Designing an antibody Fv against a Bacillales phage protein

The surface that the binder covers on this phage protein from Bacillales is mostly helical, with a few loop residues alongside. It mixes many acidic side chains and a couple of arginines with aromatic and aliphatic groups.

Target sequence: MLTKFTEFDVAFAKQALRIEQDWTEDDIELAFFIEAARDFIRTHSQRTDAELDERPMASALVVKMVSDLYYGRSATGKVGFDVIFDNYLKLLRTFNI

Starting Fv: VH: EVQLVESGGGLVQPGGSLRLSCAASGFTIGKKVMTWVRQAPGKGLEWVSYIIRRPDYTYYADSVKGRFTISRDNSKNTLYLQMNSLRAEDTAVYYCARVSFLNKTPGMDVWGQGTLVTVSS VL: DIQMTQSPSSLSASVGDRVTITCQASQDISSKLNWYQQKPGKAPKLLIYDATKLQTGVPSRFSGSGSGTDFTFTISSLQPEDIATYYCQQTRRIPLTFGQGTKVEIK

Backbone model:
């Protein structure tokens, strides 16, 4: 079950990634990964937050992006968020976001 | 003692390049979110860039995107800002800072002393 | 981007006076707001995070309040060492934007 796009926070990210809530060592990174994912989706979908809240697959993409960033599972192995954006551009279309 | 020390500032002509360094002590930068913030003479604070610990995930303000590159060398515990195609409006004191998560809020809790970059003909 | 507007741009007050600075966000940022102090010629220093929480080592004469779009920073009794420019910063969305600053001087 996914939280709305605008309500996605560090606590929910930990739940989705099965990280213990009292493990706070990675909170700052998770916060930034969440905001990076949201910024990407806003920019490239050209949708409002209200519209994205109506699209559960927007939140699913946030989870996938945060998981990939957190665990380092970039398909290319290259550094920098800009390098992995092309893969997520395809997912925006596939998920009809 | 936790400390950040910037260096590498100076006078440069428009179109030139500089690399700023930020040496950290008392903590490991490879496990932190690090940022550059600049301040034009007599003006307010402006965010420039962030870097996150694994791998180098980077973010830039629109005003510097494509011209500036943030990076770090974890073996030297040092953050860098490569500034290319410099413009007069890039004239500022450049601060590096550490970002921590404070009661679910990001905060820049450690700052360096700043290094001045002047871009002038 | 979320715009942060501070008021006033500058003020002068006497030692012992209560000083109030406001910060308005262009959209709802909940409590995601920090306050920084920058003394002349020095780097900024974090004073208050999450709108109301004092950073370690910050004197209790400093306080913050507000949520949503309207925030207030207060110095209950101004001291000579409080001469500085004060900045708010929203932390709800990247980029983490600052207010334009409020310069505080002693009469």
């Amino acid at each position: 079950m996914l939280t709305k796009f605008t309500e996605f926070d560090v606590a929910f990210a930990k739940q989705a990634l099965r990280i213990e809530q009292d493990w706070t060592e990675d909170d700052i990174e998770l916060a930034f990964f969440i905001e990076a994912a949201r910024d990407f989706i806003r920019t490239h979908s050209q949708r409002t937050d209200a519209e994205l809240d109506e699209r559960p697959m927007a939140s699913a993409l946030v989870v996938k992006m945060v998981s990939d960033l957190y665990y380092g599972r970039s398909a290319t192995g290259k550094v920098g968020f800009d390098v992995i954006f092309d893969n997520y551009l395809k997912l925006l279309r596939t998920f009809n976001i | 003692e936790v400390q950040l020390v910037e260096s590498g500032g100076g006078l440069v002509q428009p179109g030139g390049s500089l690399r700023l360094s930020c040496a950290a002590s008392g903590f490991t930068i490879g496990k932190k979110v690090m940022t550059w913030v600049r301040q034009a003479p007599g003006k307010g604070l402006e965010w420039v860039s962030y870097i996150i610990r694994r791998p180098d995930y980077t973010y830039y303000a629109d005003s510097v995107k494509g011209r500036f590159t943030i990076s770090r060398d974890n073996s030297k515990n040092t953050l860098y800002l490569q500034m290319n195609s410099l413009r007069a409006e890039d004239t500022a004191v450049y601060y590096c800072a550490r970002v921590s998560f404070l009661n679910k809020t990001p905060g820049m809790d450690v700052w360096g002393q700043g290094t001045l970059v002047t871009v002038s003909s | 981007d979320i715009q942060m507007t501070q008021s006033p741009s500058s003020l002068s007050a006497s030692v012992g006076d209560r000083v109030t600075i406001t910060c308005q966000a262009s959209q709802d940022i909940s409590s995601k707001l920090n306050w920084y102090q920058q003394k002349p010629g020095k780097a900024p220093k974090l004073l208050i995070y999450d709108a109301t929480k004092l950073q370690t080592g910050v004197p209790s004469r400093f306080s913050g309040s507000g949520s949503g779009t309207d925030f207030t920073f207060t110095i209950s009794s101004l001291q000579p060492e409080d001469i500085a420019t004060y900045y708010c910063q929203q932390t709800r969305r990247i980029p983490l934007t600052f207010g334009q600053g409020t310069k505080v001087e002693i009469k």

All structures and binding outcomes here are computed, not measured. Residues are numbered sequentially along each chain, without an antibody numbering scheme. Binder residues are marked VH or VL, and unmarked residues belong to the target. Each trial alters the working design, the best so far, and is compared with it.

1. VL I94S replaces an isoleucine in CDR-L3 whose contacts are unknown, since the starting Fv cannot be placed reliably on the target. Is this bad news for binding? Prediction: Yes, modelled binding suffers, and the isoleucine stays. Serine offers less nonpolar surface, but the variant's placement is also uncertain, so no contact explains the loss.

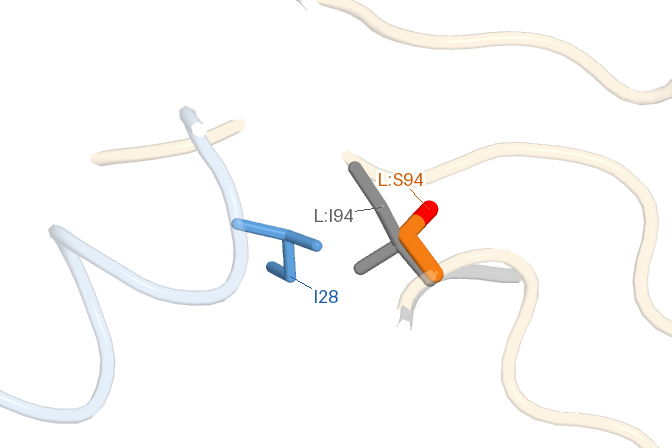
VL I94S near target Ile28, with the old binder laid onto the new pose, the old side chain in gray, the new in orange and the target in blue. In every panel, a dashed line is a polar contact in that particular model; the text follows the consensus of the predictions, so the two can differ.

2. VH Y50F removes the hydroxyl from a CDR-H2 tyrosine, again with no known partners. Is the variant a stronger binder than the working design, or a weaker one? Prediction: A weaker one, so the tyrosine is kept. Without a dependable pose, the hydroxyl's role cannot be identified.

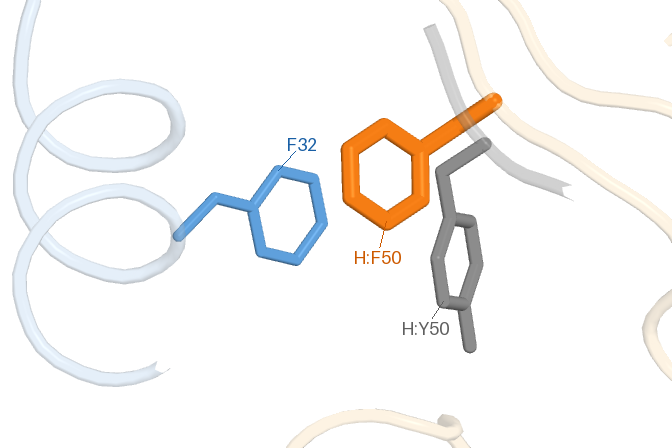
VH Y50F beside target Phe32.

3. VH I52L+F101L puts leucines into CDR-H2 and CDR-H3, where the old residues' contacts are undefined. How does this rate as a change to binding? Prediction: Highly beneficial, most likely, and the variant becomes the working design. VH Leu52 packs against target Glu29, Phe32 and Phe33, while VH Leu101 meets Asp27 and Ile28. Leucine may fit this helical surface better than β-branched isoleucine or bulky phenylalanine, but neither substitution can be credited separately.

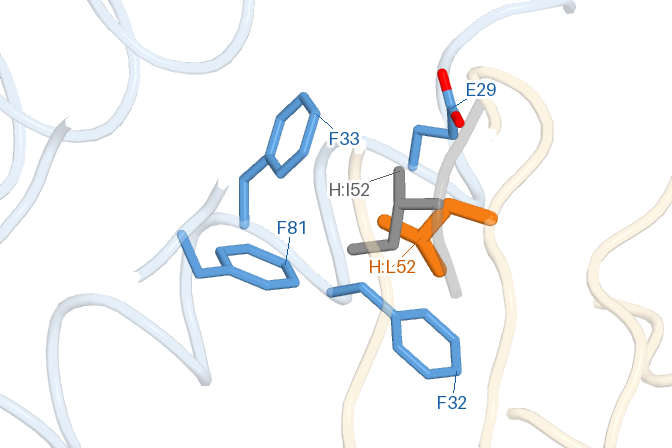
VH I52L among target Glu29, Phe32, Phe33 and Phe81.

4. VL L96P replaces a CDR-L3 leucine that makes no lasting contact with the target. Does it reduce affinity? Prediction: No, computed affinity seems to increase, and the substitution is carried forward. The proline has no consistent target partner either. VH Tyr59 gains packing against Phe32 but loses its hydrogen bond to Asp39, and VL Ile94 leaves Glu35. Proline restricts the backbone, so the benefit may come indirectly through loop shape.

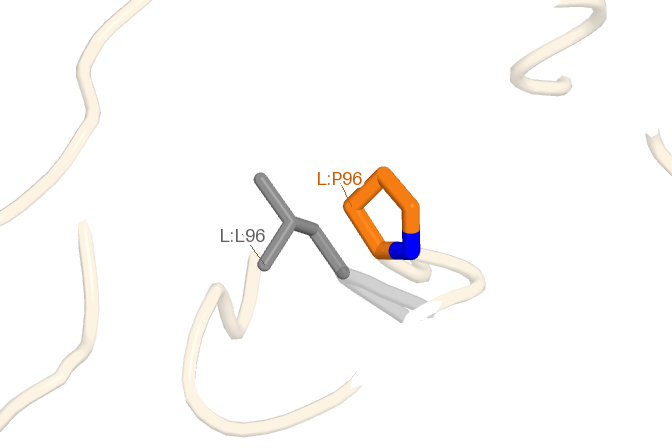
VL L96P, with no target residue near enough to draw.

5. VH Y57I + VL I94V changes both chains. VH Tyr57, in CDR-H2, nestles among target Phe33, Leu69, Val79, Gly80, Phe81 and Ile84 and hydrogen-bonds to the Leu69 backbone, while VL Ile94 touches Phe32. Does the pair favour or disfavour binding? Prediction: It strongly disfavours modelled binding and is dropped. VL Val94 still reaches Phe32, but VH Ile57 retains only Phe33, and VH Arg54 and VH Asp56 lose Val79. Removing the tyrosine is the likelier cause, though this trial does not isolate it.

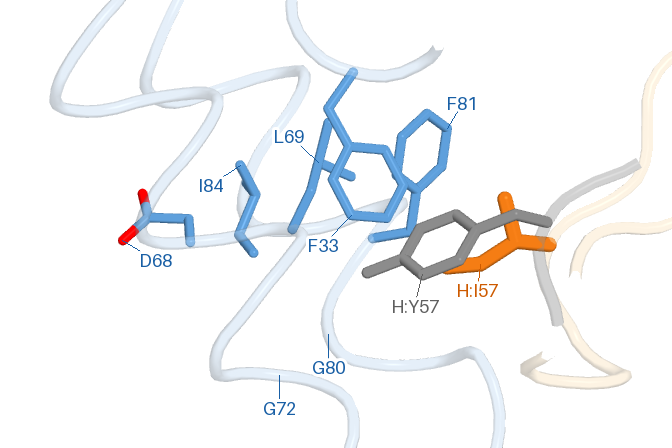
VH Y57I with target Phe33, Leu69, Gly80, Phe81 and Ile84.

6. VL R92P removes a CDR-L3 arginine that forms a salt bridge with target Glu35 but lies near Arg38 and Arg42. Is there any binding penalty? Prediction: None is expected, and no bonus either, so the arginine stays. The proline rests against Glu35, and Phe32 gains contact with VH Val99 while losing VH Tyr59. Relief from charge repulsion may offset the lost salt bridge.

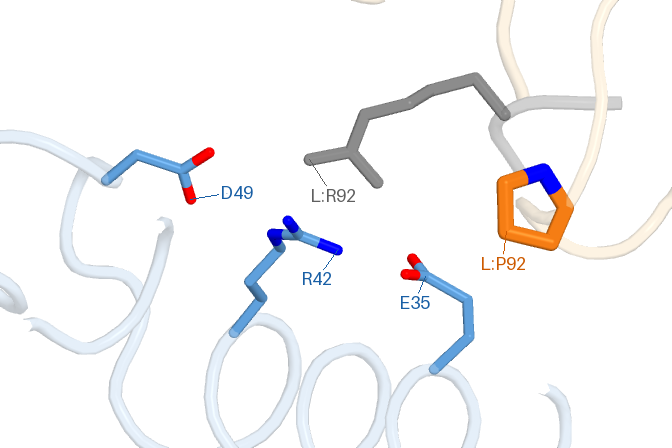
VL R92P with target Glu35, Arg42 and Asp49.

7. VH L101Y puts an aromatic ring where leucine touches target Asp27, Ile28 and Ala31. Does that spell trouble for binding? Prediction: No, the computed effect is about neutral, and the leucine is retained. Tyrosine meets the same residues, although VL Arg93 loses its packing against Arg42. The site seems to accept the extra bulk without rewarding it.

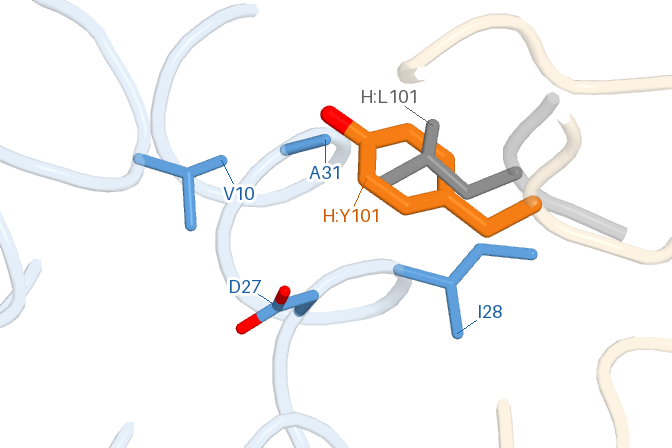
VH L101Y near target Asp27, Ile28 and Ala31.

8. VH R54K + VL I94M alters a CDR-H2 arginine that touches target Val79 and hydrogen-bonds through its backbone to Glu29, along with the isoleucine lying against Phe32. Which describes the variant better, stronger or weaker? Prediction: A much weaker binder, and it is set aside. VH Lys54 only grazes Arg73, and VL Met94 only brushes Asp39. VH Pro55 gains Arg73, but VH Asp56 loses Val79 and VH Tyr57 loses Phe81. Preserving charge and hydrophobicity apparently does not preserve fit, and either substitution could be responsible.

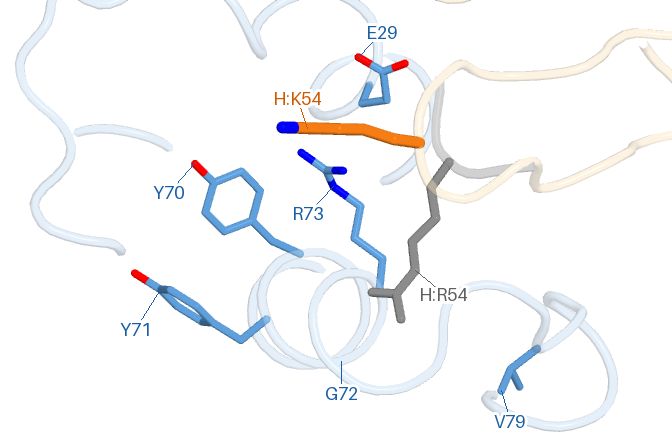
VH R54K with target Glu29, Tyr70, Arg73 and Val79.

9. VL P95S replaces a CDR-L3 proline that has no persistent target contact. How should its effect on binding be rated? Prediction: Beneficial, most likely, and it joins the working design. Serine also lacks a stable target partner. VH Tyr59 trades Phe32 for its earlier hydrogen bond to Asp39, VH Val99 gains Phe32, and VL Ile94 regains Glu35. This largely reverses the contact changes of trial 4, yet both trials improve the prediction, so contacts alone do not explain them. A better loop conformation is one possibility.

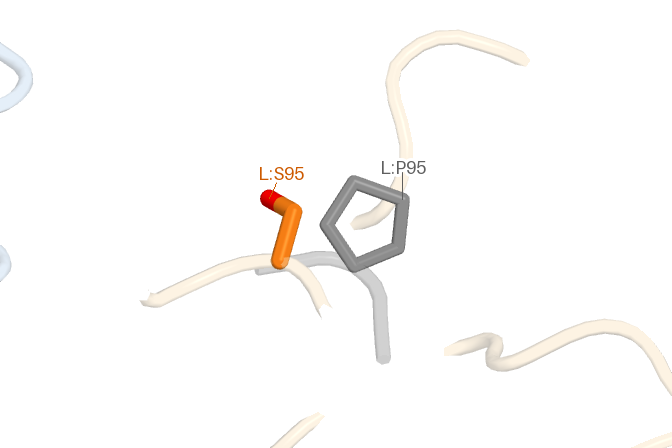
VL P95S, with no target residue within drawing range.

10. VH R54L + VL I94V shortens two side chains. VH Arg54 now hydrogen-bonds to the target's Tyr70 backbone as well as to Glu29, and VL Ile94 touches Phe32, Glu35, Ala36 and Asp39. Does the pair lower affinity? Prediction: Yes, computed affinity seems to fall, and neither is kept. VH Leu54 preserves the backbone bond to Glu29 but loses Tyr70. VL Val94 loses Phe32 and adds a backbone hydrogen bond to Asp39, while VH Tyr59 loses its own. These losses may outweigh the gains, which include a salt bridge from VH Arg53 to Glu29, but the blame cannot be divided.

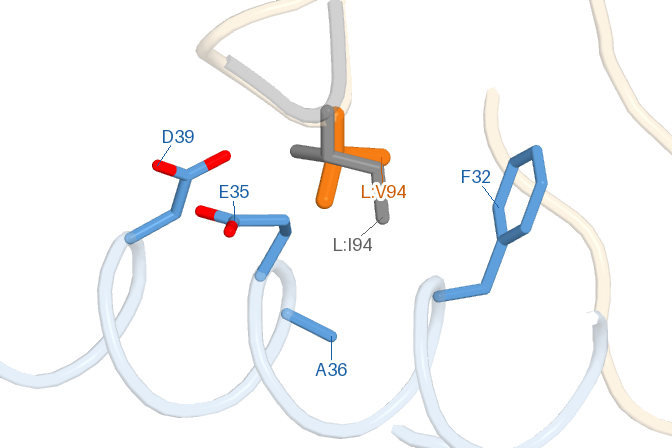
VL I94V against target Phe32, Glu35, Ala36 and Asp39.

11. VH Y57D+L101H replaces the tyrosine bonded to target Leu69 and the leucine resting on Asp27 and Ile28. Is binding favoured or disfavoured? Prediction: Heavily disfavoured, so the working design stands. VH His101 keeps the leucine's partners. VH Asp57 touches Phe81 and forms a salt bridge with Arg73, but sits near the like-charged Glu29. VH Arg54 loses its bond to Glu29 and approaches the like-charged Arg73. Placing a carboxylate at a largely nonpolar site plausibly disturbs CDR-H2, though the histidine may contribute.

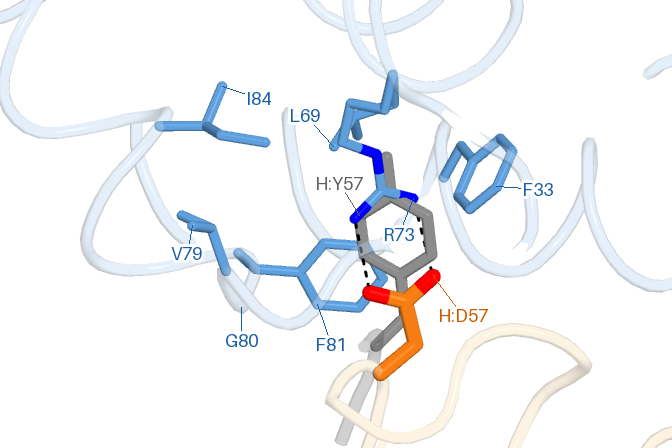
VH Y57D with target Phe33, Leu69, Arg73 and Phe81.

12. VH Y59N shortens a CDR-H2 residue that hydrogen-bonds to target Asp39 and leans on Phe81. Does binding pay a price? Prediction: Yes, a large one, and the tyrosine remains. Asparagine holds no lasting contact. VH Asp56 shifts from Val79 to Gly77, VH Tyr57 loses Gly80, and the salt bridge from VL Arg92 to Glu35 breaks. The amide is probably too short to span the tyrosine's polar and aromatic partners.

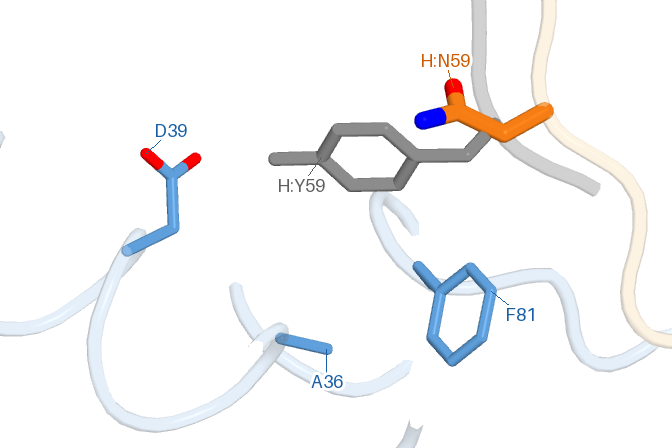
VH Y59N with target Ala36, Asp39 and Phe81.

13. VH Y57S keeps a hydroxyl but removes the ring lodged among target Phe33, Leu69, Phe81 and their neighbours. Is that bad news for binding? Prediction: Yes, modelled binding suffers greatly, and the variant is discarded. Serine scarcely reaches Phe33. Despite some new packing elsewhere, VH Leu52 loses Phe81, VH Asp56 loses Val79 and VH Tyr59 loses its bond to Asp39. A hydroxyl seems of little use without a ring to position it and fill the space.

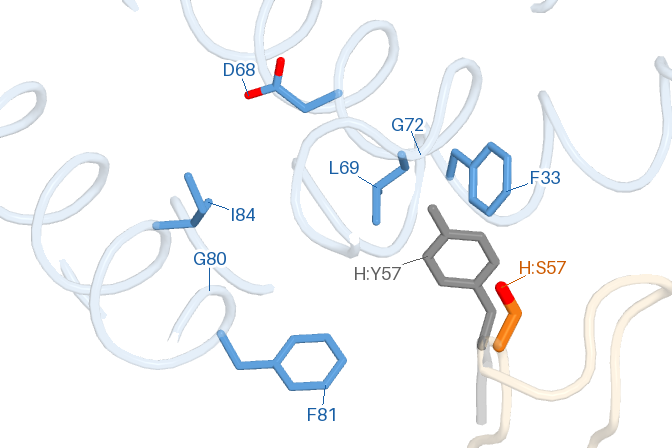
VH Y57S with target Phe33, Leu69, Phe81 and Ile84.

14. VH Y57H puts a smaller, more polar ring in place of the same tyrosine, with its broad packing and bond to target Leu69. Is the result a stronger or a weaker binder? Prediction: A far weaker one, which is not adopted. Histidine touches only Phe33 and Leu69 and makes no hydrogen bond to the target, and the neighbouring contacts lost with serine disappear again. Aromatic character alone appears insufficient.

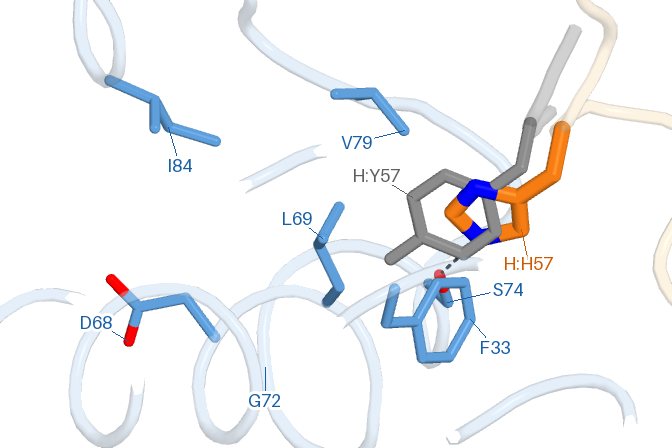
VH Y57H with target Phe33, Leu69, Val79 and Ile84.

15. VH Y57W offers a larger ring to the tyrosine's partners, including target Leu69 and Ile84. Does it diminish affinity? Prediction: Yes, computed affinity seems to drop sharply, so tyrosine stays. Tryptophan retains most of the packing but misses Ile84 and the Leu69 hydrogen bond. Target Glu29 gains a salt bridge with VH Arg53 and loses its bond to the VH Arg54 backbone. Exact shape and hydrogen-bond geometry probably matter more here than bulk.

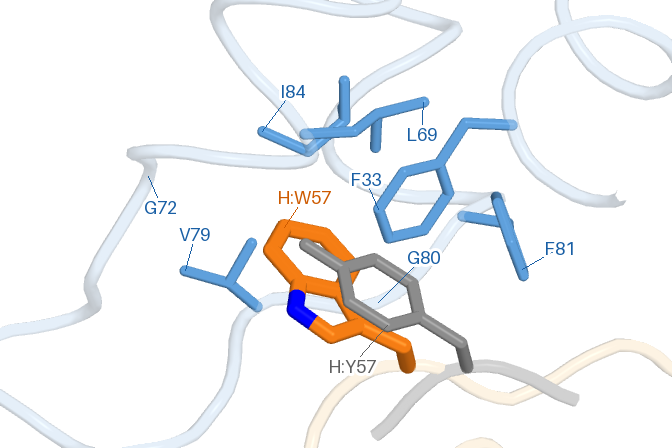
VH Y57W with target Phe33, Leu69, Val79, Phe81 and Ile84.

16. VH V99G removes a CDR-H3 side chain that sits against target Phe32. How does this modification rate for binding? Prediction: Harmful, most likely, and valine is kept. Glycine makes no consistent contact, and no other contacts change. Lost nonpolar packing is the simplest explanation, although a more flexible backbone could add to the cost.

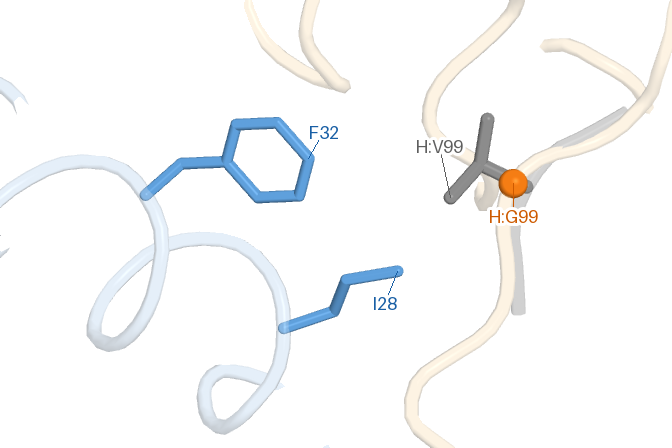
VH V99G near target Ile28 and Phe32.

17. VH V99S+L101I changes both the valine on target Phe32 and the leucine on Asp27 and Ile28. Does this work for or against binding? Prediction: Strongly against, and both substitutions are dropped. VH Ser99 merely skims Ile28, while VH Ile101 keeps Ile28 but loses Asp27. Thinner packing across CDR-H3 may account for the result, though the individual effects are unresolved.

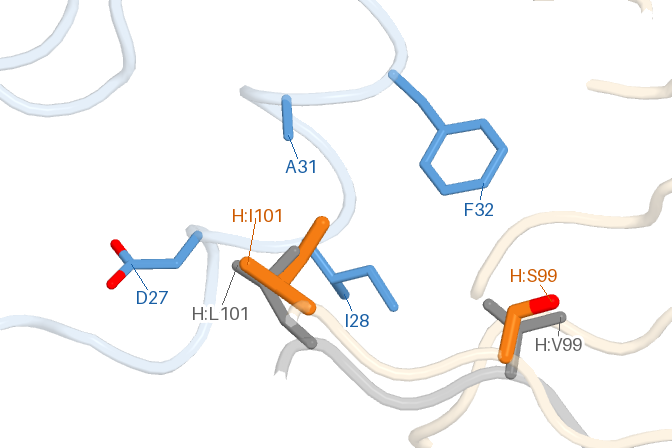
VH V99S+L101I with target Asp27, Ile28, Ala31 and Phe32.

18. VH Y57N places a small amide where tyrosine spans target Phe33, Phe81 and Ile84 and bonds to Leu69. Is there a binding penalty? Prediction: Yes, a severe one is expected, and the working design is unchanged. Asparagine contacts only Phe33, and VH Leu52 loses Phe81. Like every other replacement tried here, it lacks both the Leu69 hydrogen bond and the Ile84 contact, suggesting that tyrosine's combination of reach and shape is what counts.

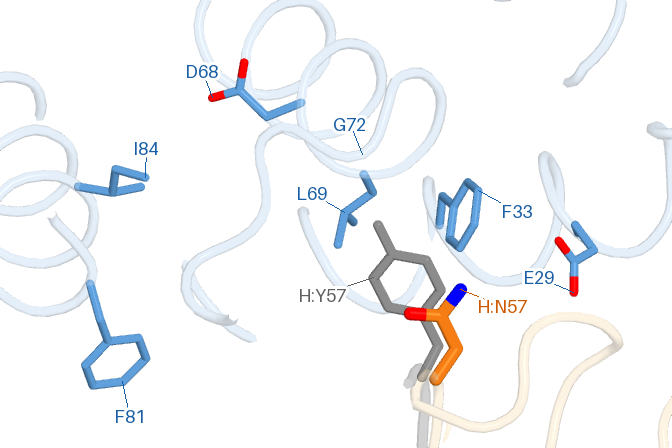
VH Y57N with target Phe33, Leu69, Phe81 and Ile84.

The best design overall carries VH I52L+F101L and VL P95S+L96P. It is predicted to bind far better than the starting Fv, and its interface is modelled with confidence.

Final Fv: VH: EVQLVESGGGLVQPGGSLRLSCAASGFTIGKKVMTWVRQAPGKGLEWVSYILRRPDYTYYADSVKGRFTISRDNSKNTLYLQMNSLRAEDTAVYYCARVSLLNKTPGMDVWGQGTLVTVSS VL: DIQMTQSPSSLSASVGDRVTITCQASQDISSKLNWYQQKPGKAPKLLIYDATKLQTGVPSRFSGSGSGTDFTFTISSLQPEDIATYYCQQTRRISPTFGQGTKVEIK

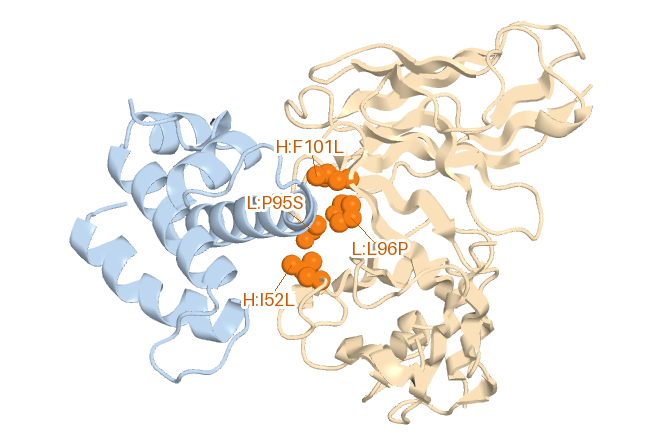
The whole final complex, with the target in pale blue, the binder in pale orange and the side chains that differ from the start as orange spheres.

Against this target, the predictions favour an interface built around CDR-H2. VH 57 needs tyrosine, which fills the nonpolar site around target Phe33, Phe81 and Ile84 while bonding to the Leu69 backbone. Tyrosine is also preferred at VH 59, where it links Asp39 and Phe81. Target Phe32 is covered by VH Val33, VH Tyr50, VH Leu52, VH Val99, VH Pro106 and VL Ile94, which suggests keeping closely fitted, mostly nonpolar side chains there. VH Arg54 is also worth retaining, although its replacements come only in pairs.

There is more freedom at VH 101, where leucine and tyrosine fare alike, and at VL 92, where arginine and proline do. Serine at VL 95 and proline at VL 96 improve predicted binding without any lasting target contact of their own. The predictions argue against replacing VH Tyr57 even with histidine or tryptophan, shortening VH Tyr59, or stripping nonpolar contact from target Phe32.